User: A tryptophan sits on one helix of my target, an XRE-family helix-turn-helix transcriptional regulator from Paenibacillus. What suits the surface around it?

Target: MNATPAYLKNTLRSLRVRLGLSQKDAAKMLGISDATLRIWEEDSTKISQKKVWEIERIYYTKQDFIFFGPESAFSEILQRQAVLDKN

Starting minibinder: MSKEELALIVIEGLIKRINDFAEVVKSAAKSGNKKDLKKYLKDFKRKIKELYSFVKSNGISSKKIKKIIKTFKKQYFIYLAALDN

A model of the two together, with the target as the first chain:
């Protein structure tokens, strides 16, 4: 079983936006503050497993396809892969 | 940022996810809920395999990471033995 490749993963921000949810509305659905969601969208490393399951349900996406970590690192990973593919 | 540095960031995230999930497995084992324990052990094993596969495919050769993976595998087998059904 191989790791899910980065191009198949989504950040929390991208998952929220594709559902048409504001941060305020998504935070309410997740039972957290706006400030907490902003922190999670910048870096999703420290989210508890119970909240990960809520994220799966509310964002309709299995955690295998969610990137957990700093959003900027994920963006850099994708940008590097896109450059390499252009060859 | 180097390719190795980016890989280590991903590995750190995977390790954090596995550590958090280990608490879920432990809780199911303590409660005696064998149905949940069986389900969560399946997911736990899959998460460990994902970490191992990612580390291997990115050529990461860290004794620390190898020891962490070994510890996760030991945890898996301890709870698997506790399930024994």
């Amino acid at each position: 079983m191989n790791a899910t490749p980065a191009y198949l993963k989504n950040t929390l921000r991208s998952l929220r936006v594709r559902l048409g949810l504001s941060q305020k509305d998504a935070a309410k659905m997740l039972g957290i503050s706006d400030a907490t969601l902003r922190i999670w969208e910048e870096d999703s490393t420290k989210i508890s497993q119970k909240k990960v399951w809520e994220i799966e349900r509310i964002y309709y996406t299995k955690q295998d396809f969610i990137f957990f970590g700093p959003e900027s690192a994920f963006s850099e990973i994708l940008q590097r892969q896109a450059v390499l593919d252009k060859n | 940022m180097s390719k190795e540095e980016l890989a280590l960031i991903v590995i750190e995230g995977l390790i954090k996810r596995i550590n958090d999930f280990a608490e879920v497995v432990k809780s199911a084992a303590k409660s005696g809920n064998k149905k949940d324990l069986k389900k969560y052990l399946k997911d736990f094993k899959r998460k460990i395999k994902e970490l191992y596969s990612f580390v291997k495919s990115n050529g990461i050769s860290s004794k620390k990471i190898k020891k962490i993976i070994k510890t996760f595998k030991k945890q898996y087998f301890i709870y698997l033995a506790a399930l024994d059904n």

Reply: That is the target's Trp53, met by the binder's Phe21, Val24 and Tyr40. The structures and changes in binding described here are all predictions, not measurements. Substitutions are always in the binder, and the partners they touch belong to the target. The parent is the best design so far.

User: What about D43E with K49S? Asp43 has no steady partner, and Lys49 grazes target Met1.

Reply: Binding is expected to stay about level, so the parent stands. Glu43 lies near the like-charged Asp64 and Ser49 only brushes Asn2, so neither appears to add much.

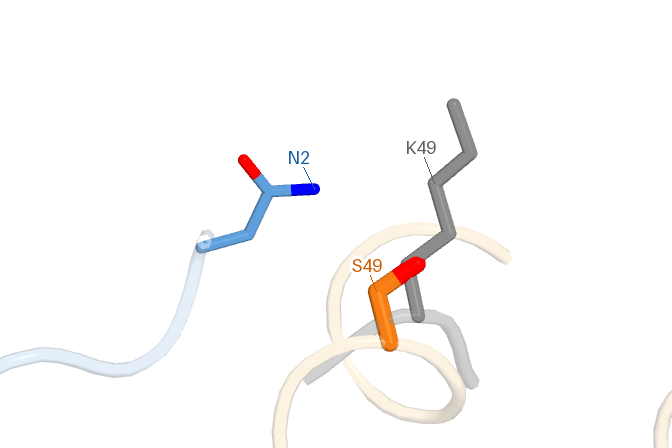
K49S beside target Asn2, with the old side chain gray, the new one orange and target residues blue. Only one of the repeated predictions is pictured each time, with dashes for its possible hydrogen bonds; the text counts only contacts that most of the models share.

User: And L14Y with K39L, where neither old residue has a steady contact?

Reply: This is expected to hurt, and both are dropped. Tyr14 hydrogen-bonds to Lys9 and Leu39 finds no partner, while binder Ile9 loses Ala73. The contacts leave the cause unclear.

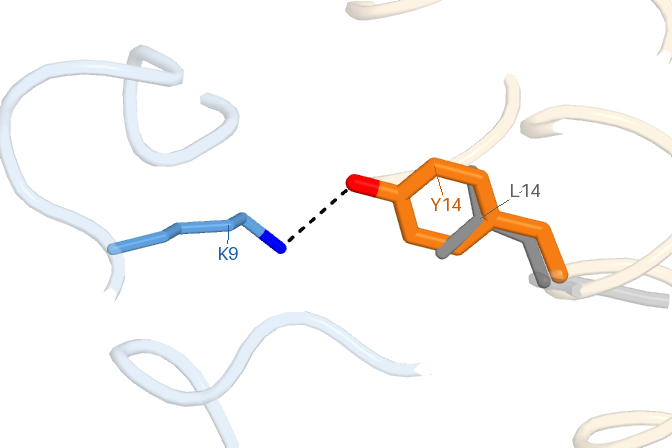
L14Y with target Lys9.

User: Take K3D, K49S, S57Q and K73Q. Lys3 skims Arg80, Lys49 skims Met1, and the others have no steady partner.

Reply: The set is expected to help and becomes the parent. Asp3 forms a salt bridge with Arg80, Ser49 packs against target Met1, Gln57 grazes Asn2 and Ala3, and Gln73 stays free. Turning a like charge into an opposite one plausibly contributes, though no substitution is isolated.

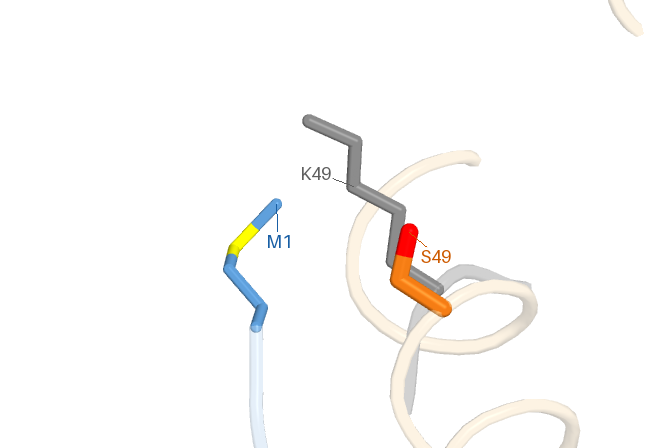
K49S with target Met1.

User: What of Y40M and F54L? Tyr40 rests on Trp53, and Phe54 started out against Ala3.

Reply: They are expected to hurt badly and are discarded. Met40 still meets Trp53, but Leu54 has no steady contact, and binder Arg17 loses its bond to Ile47's backbone. The aromatic rings may help seat the helices.

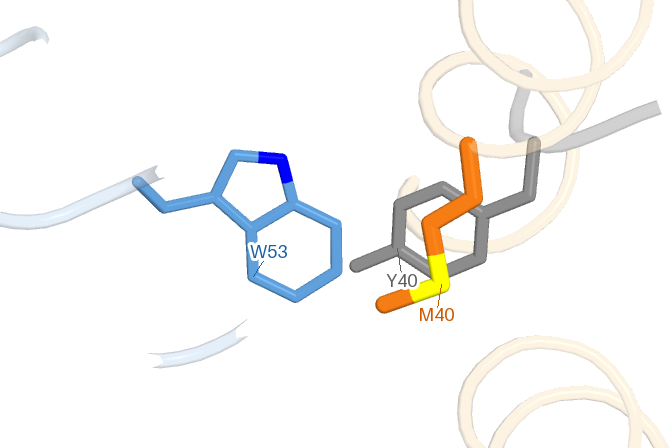
Y40M with target Trp53.

User: Suppose L14Y comes with V24E. Leu14 is unengaged, and Val24 lies against Gln49 and Trp53.

Reply: The pair is expected to help, and both are kept. Glu24 preserves that packing and adds a salt bridge to Lys50. Tyr14 bonds to Lys9, which binder Glu50 releases. Since L14Y also appeared in a losing variant, Glu24 is the likelier contributor.

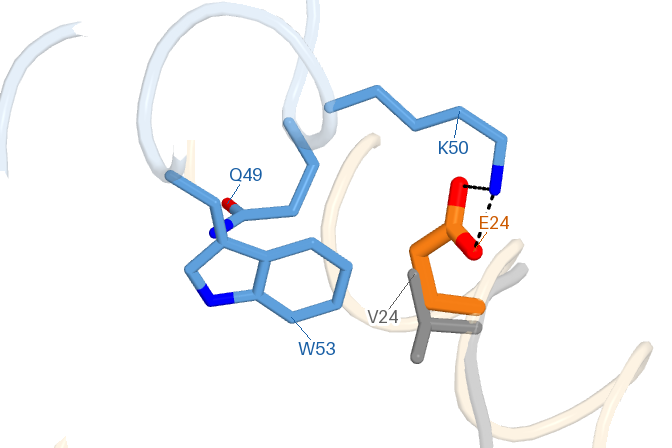
V24E with target Gln49, Lys50 and Trp53.

User: How about E24N and S53L? Glu24 pairs with Lys50, and binder Ser53 sits against Asn2.

Reply: Expect these to hurt greatly; the parent stays. No reliable bound arrangement emerges, so lost charge and crowding by leucine are only guesses.

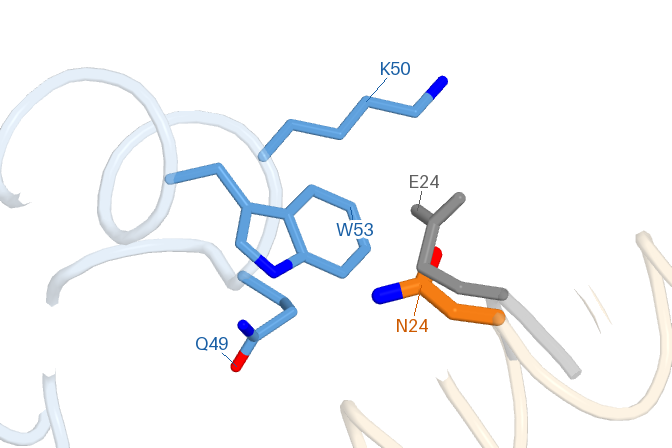
E24N with target Gln49, Lys50 and Trp53.

User: And R46K with Q57L? Arg46 forms a salt bridge with Asp64, and Gln57 grazes Ala3.

Reply: Little change is expected, and neither is adopted. Lys46 keeps the bridge and packs on target Met1, while Leu57 has no partner. Either positive side chain seems to serve.

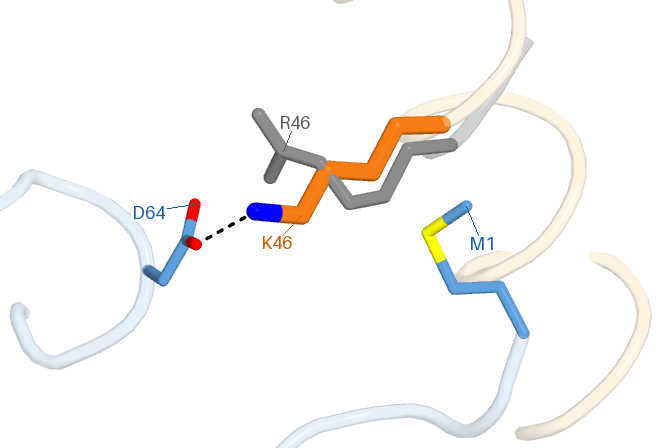
R46K with target Met1 and Asp64.

User: Consider E24N, S49A, E50D and Q57N. Glu24 holds Lys50, Ser49 is now free, Glu50 meets Ala3 near Asp64, and Gln57 brushes Ala3.

Reply: This variant is expected to hurt severely and is set aside. Ala49 meets Ala3, Asp50 gains Lys9 and Thr4's backbone, and Asn57 is free. But Asn24 retains only Gln49, and binder Phe21 leaves Trp53, suggesting that the tryptophan patch outweighs those gains.

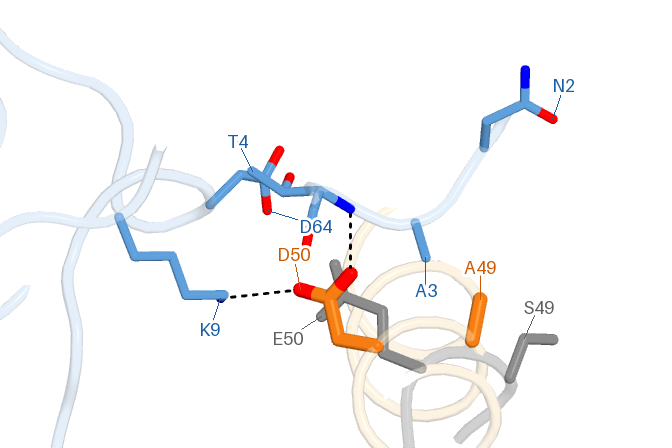
E50D and S49A with target Asn2, Ala3, Thr4, Lys9 and Asp64.

User: What about D3A with F54L? Asp3 pairs with Arg80, and Phe54 skims Ala3.

Reply: They are expected to hurt, leaving the parent unchanged. Leu54 packs against target Ala3, but the new alanine hardly reaches Arg80, and binder Tyr14 loses Lys9. The missing salt bridge may matter, though F54L has featured in a loss before.

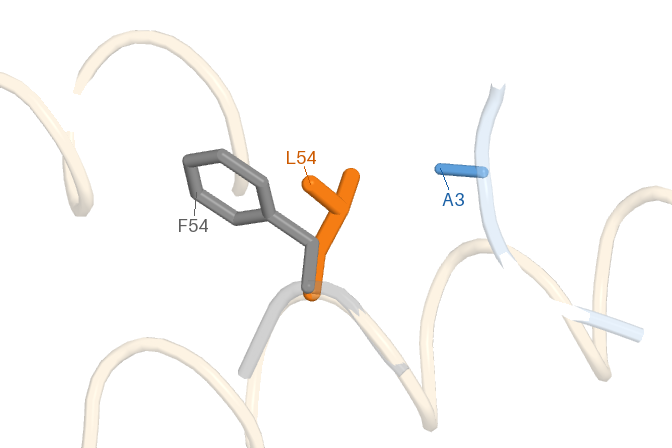
F54L with target Ala3.

User: And F21L with F54Y? Phe21 lies on Gln49 and Trp53, and Phe54 skims Ala3.

Reply: Together they are expected to help, giving a new parent. Leu21 and Tyr54 keep the same partners. Binder Asp43 now hydrogen-bonds to Trp53 and Lys16 to Thr45's backbone, although Lys47 loses its bond to Gln63. The smaller leucine may let its neighbors settle closer.

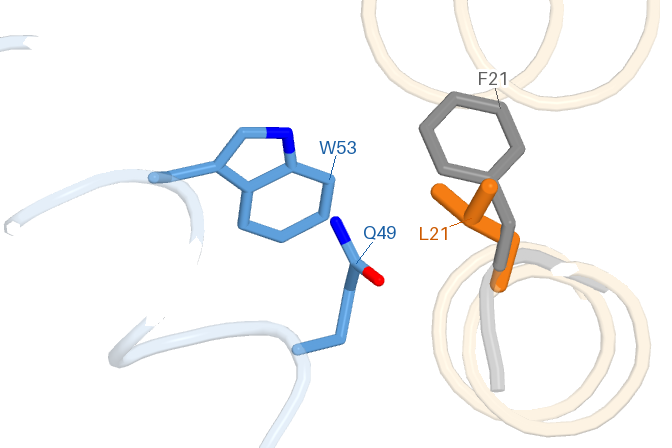
F21L with target Gln49 and Trp53.

User: Take M1N, L6A, L21Y and E50Q. Binder Met1's backbone bonds to Arg80, Leu6 covers Ala73, Glu76, Ile77 and Arg80, Leu21 meets Gln49 and Trp53, and Glu50 meets Ala3.

Reply: The combination is expected to hurt and is not kept. Tyr21 hydrogen-bonds to Gln49, Trp53 and Gln63, and Gln50 to Asp64. However, Asn1 is detached and Ala6 reaches only Glu76 and Ile77. The new polar bonds perhaps cannot repay the lost packing.

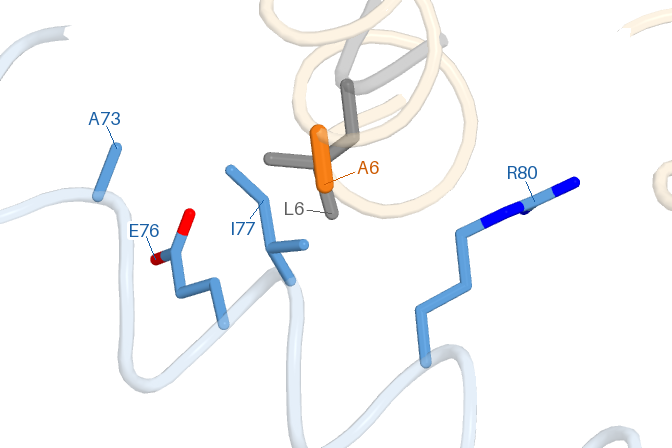
L6A with target Ala73, Glu76, Ile77 and Arg80.

User: What of D3Q, L6F, R46N and S53Y? Asp3 pairs with Arg80, Leu6 covers that helix, Arg46 pairs with Asp64, and Ser53 bonds to Asn2 and Ala3's backbone.

Reply: These are expected to hurt considerably, so the parent remains. Gln3 merely rests on Arg80, Phe6 meets only Glu76, Asn46 is unengaged, and Tyr53 shifts to target Met1. Losing both salt bridges probably compounds a poor fit of the bulky rings.

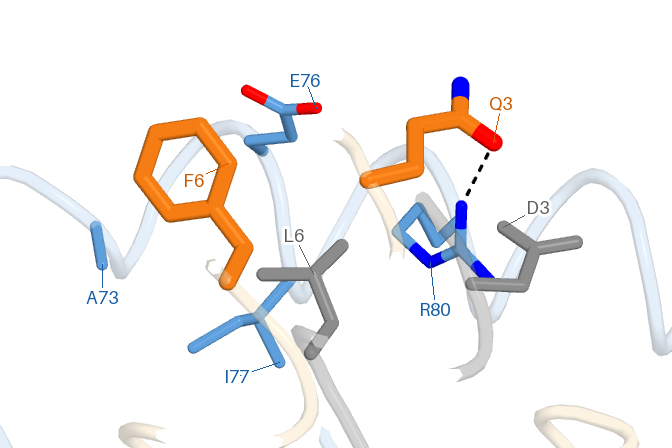
L6F and D3Q with target Ala73, Glu76, Ile77 and Arg80.

User: And K39L with D43E? Lys39 is free, while Asp43 hydrogen-bonds to Trp53 and Gln63.

Reply: Here the substitutions are expected to hurt a great deal, and both are dropped. Each packs on Trp53, but Asp43's bonds disappear, as do binder Lys16's to Thr45 and Tyr14's to Lys9. D43E was tolerated before those Asp43 bonds formed, so its cost may depend on context, or K39L may be responsible.

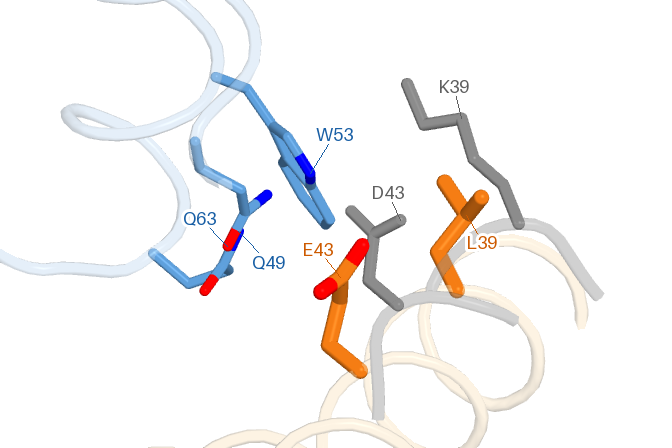
D43E and K39L with target Gln49, Trp53 and Gln63.

User: Consider M1S, R17Q, K47G and E50I. Met1 bonds to Arg80, Arg17 to Ile47's backbone while lying on Phe68, Lys47 touches Gln63, and Glu50 touches Ala3.

Reply: They are expected to hurt sharply, and none survives. The binder docks differently: Gln17 bonds to Glu56 and Lys62, Gly47 and Ile50 meet Tyr60, and Ser1 is free. Arg17 may anchor the original arrangement, but glycine could also loosen the second helix.

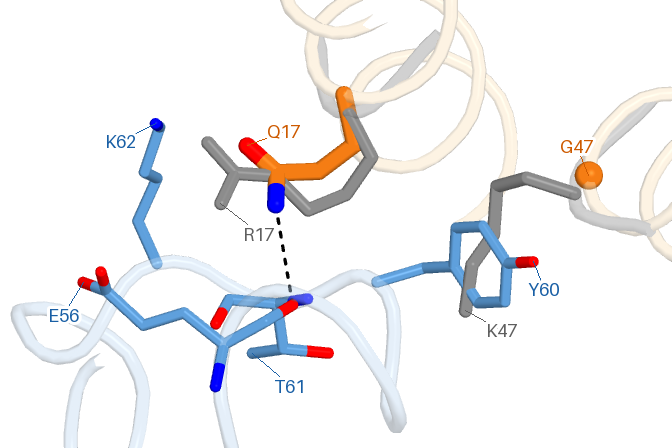
R17Q and K47G with target Glu56, Tyr60, Thr61 and Lys62, the old binder overlaid on the new pose.

User: How about K16G, D20V, S49K and Y52K? Lys16 bonds to Thr45, Asp20 grazes Ile47 and Gln49, Ser49 grazes Met1, and Tyr52 is free.

Reply: No real difference is expected, and the parent stands. Gly16 and Lys49 make only glancing contact, and Lys52 none. Val20 packs against target Lys46 and Ser48, and binder Arg17 takes over bonding to Thr45, possibly offsetting the losses.

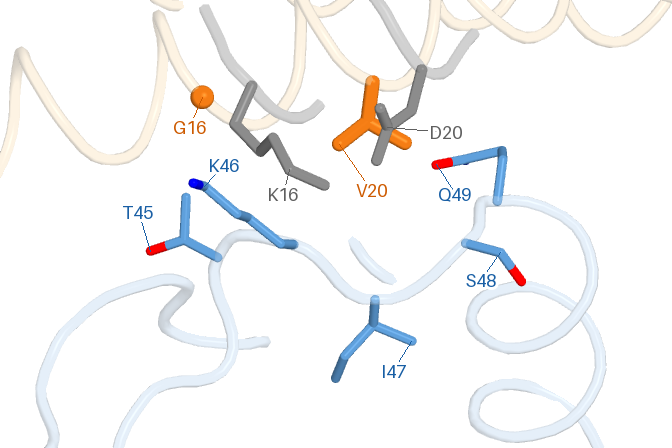
D20V and K16G with target Thr45, Lys46, Ile47, Ser48 and Gln49.

User: And M1L, D20V, D43E and Y79W? Met1 bonds to Arg80, Asp20 grazes Ile47 and Gln49, Asp43 bonds to Trp53 and Gln63, and Tyr79 is free.

Reply: This is expected to hurt and is not retained. Leu1 and Glu43 keep the old bonds, Val20 meets Lys46, and Trp79 stays free. Binder Leu6 and Ile9 both lose Ala73, which may explain the decline.

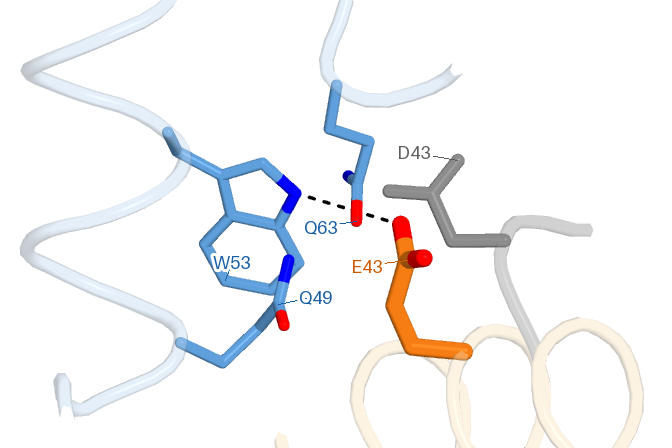
D43E with target Gln49, Trp53 and Gln63.

User: Which design comes out best, and what does this target want?

Reply: The best carries K3D, L14Y, F21L, V24E, K49S, F54Y, S57Q and K73Q. It is predicted to bind far better than the start, with a confidently modelled interface.

Final design: MSDEELALIVIEGYIKRINDLAEEVKSAAKSGNKKDLKKYLKDFKRKISELYSYVKQNGISSKKIKKIIKTFQKQYFIYLAALDN

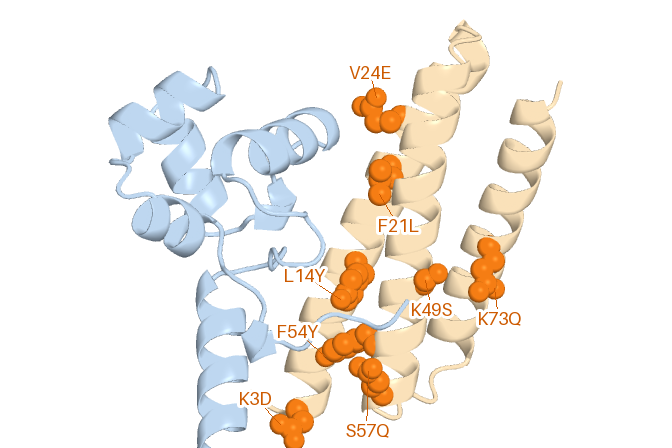
The final complex, target pale blue and binder pale orange, with side chains changed from the start as orange spheres.

Around target Trp53, the predictions favor binder Leu21 and Tyr40 for packing and Asp43 for hydrogen bonding. They favor acids at binder positions 3 and 24, facing Arg80 and Lys50, and a positive side chain at 46, facing Asp64. Binder Leu6 and Ile9 supply aliphatic packing around Ala73, Arg17 holds Ile47's backbone and Phe68, and the small, polar Ser53 fits the target's N-terminus.

They disfavor variants that break those salt bridges, resize Leu6, enlarge Ser53, replace Glu50, or put leucine at 39 or 54. Every substitution came with others, so these single-position preferences remain inferences.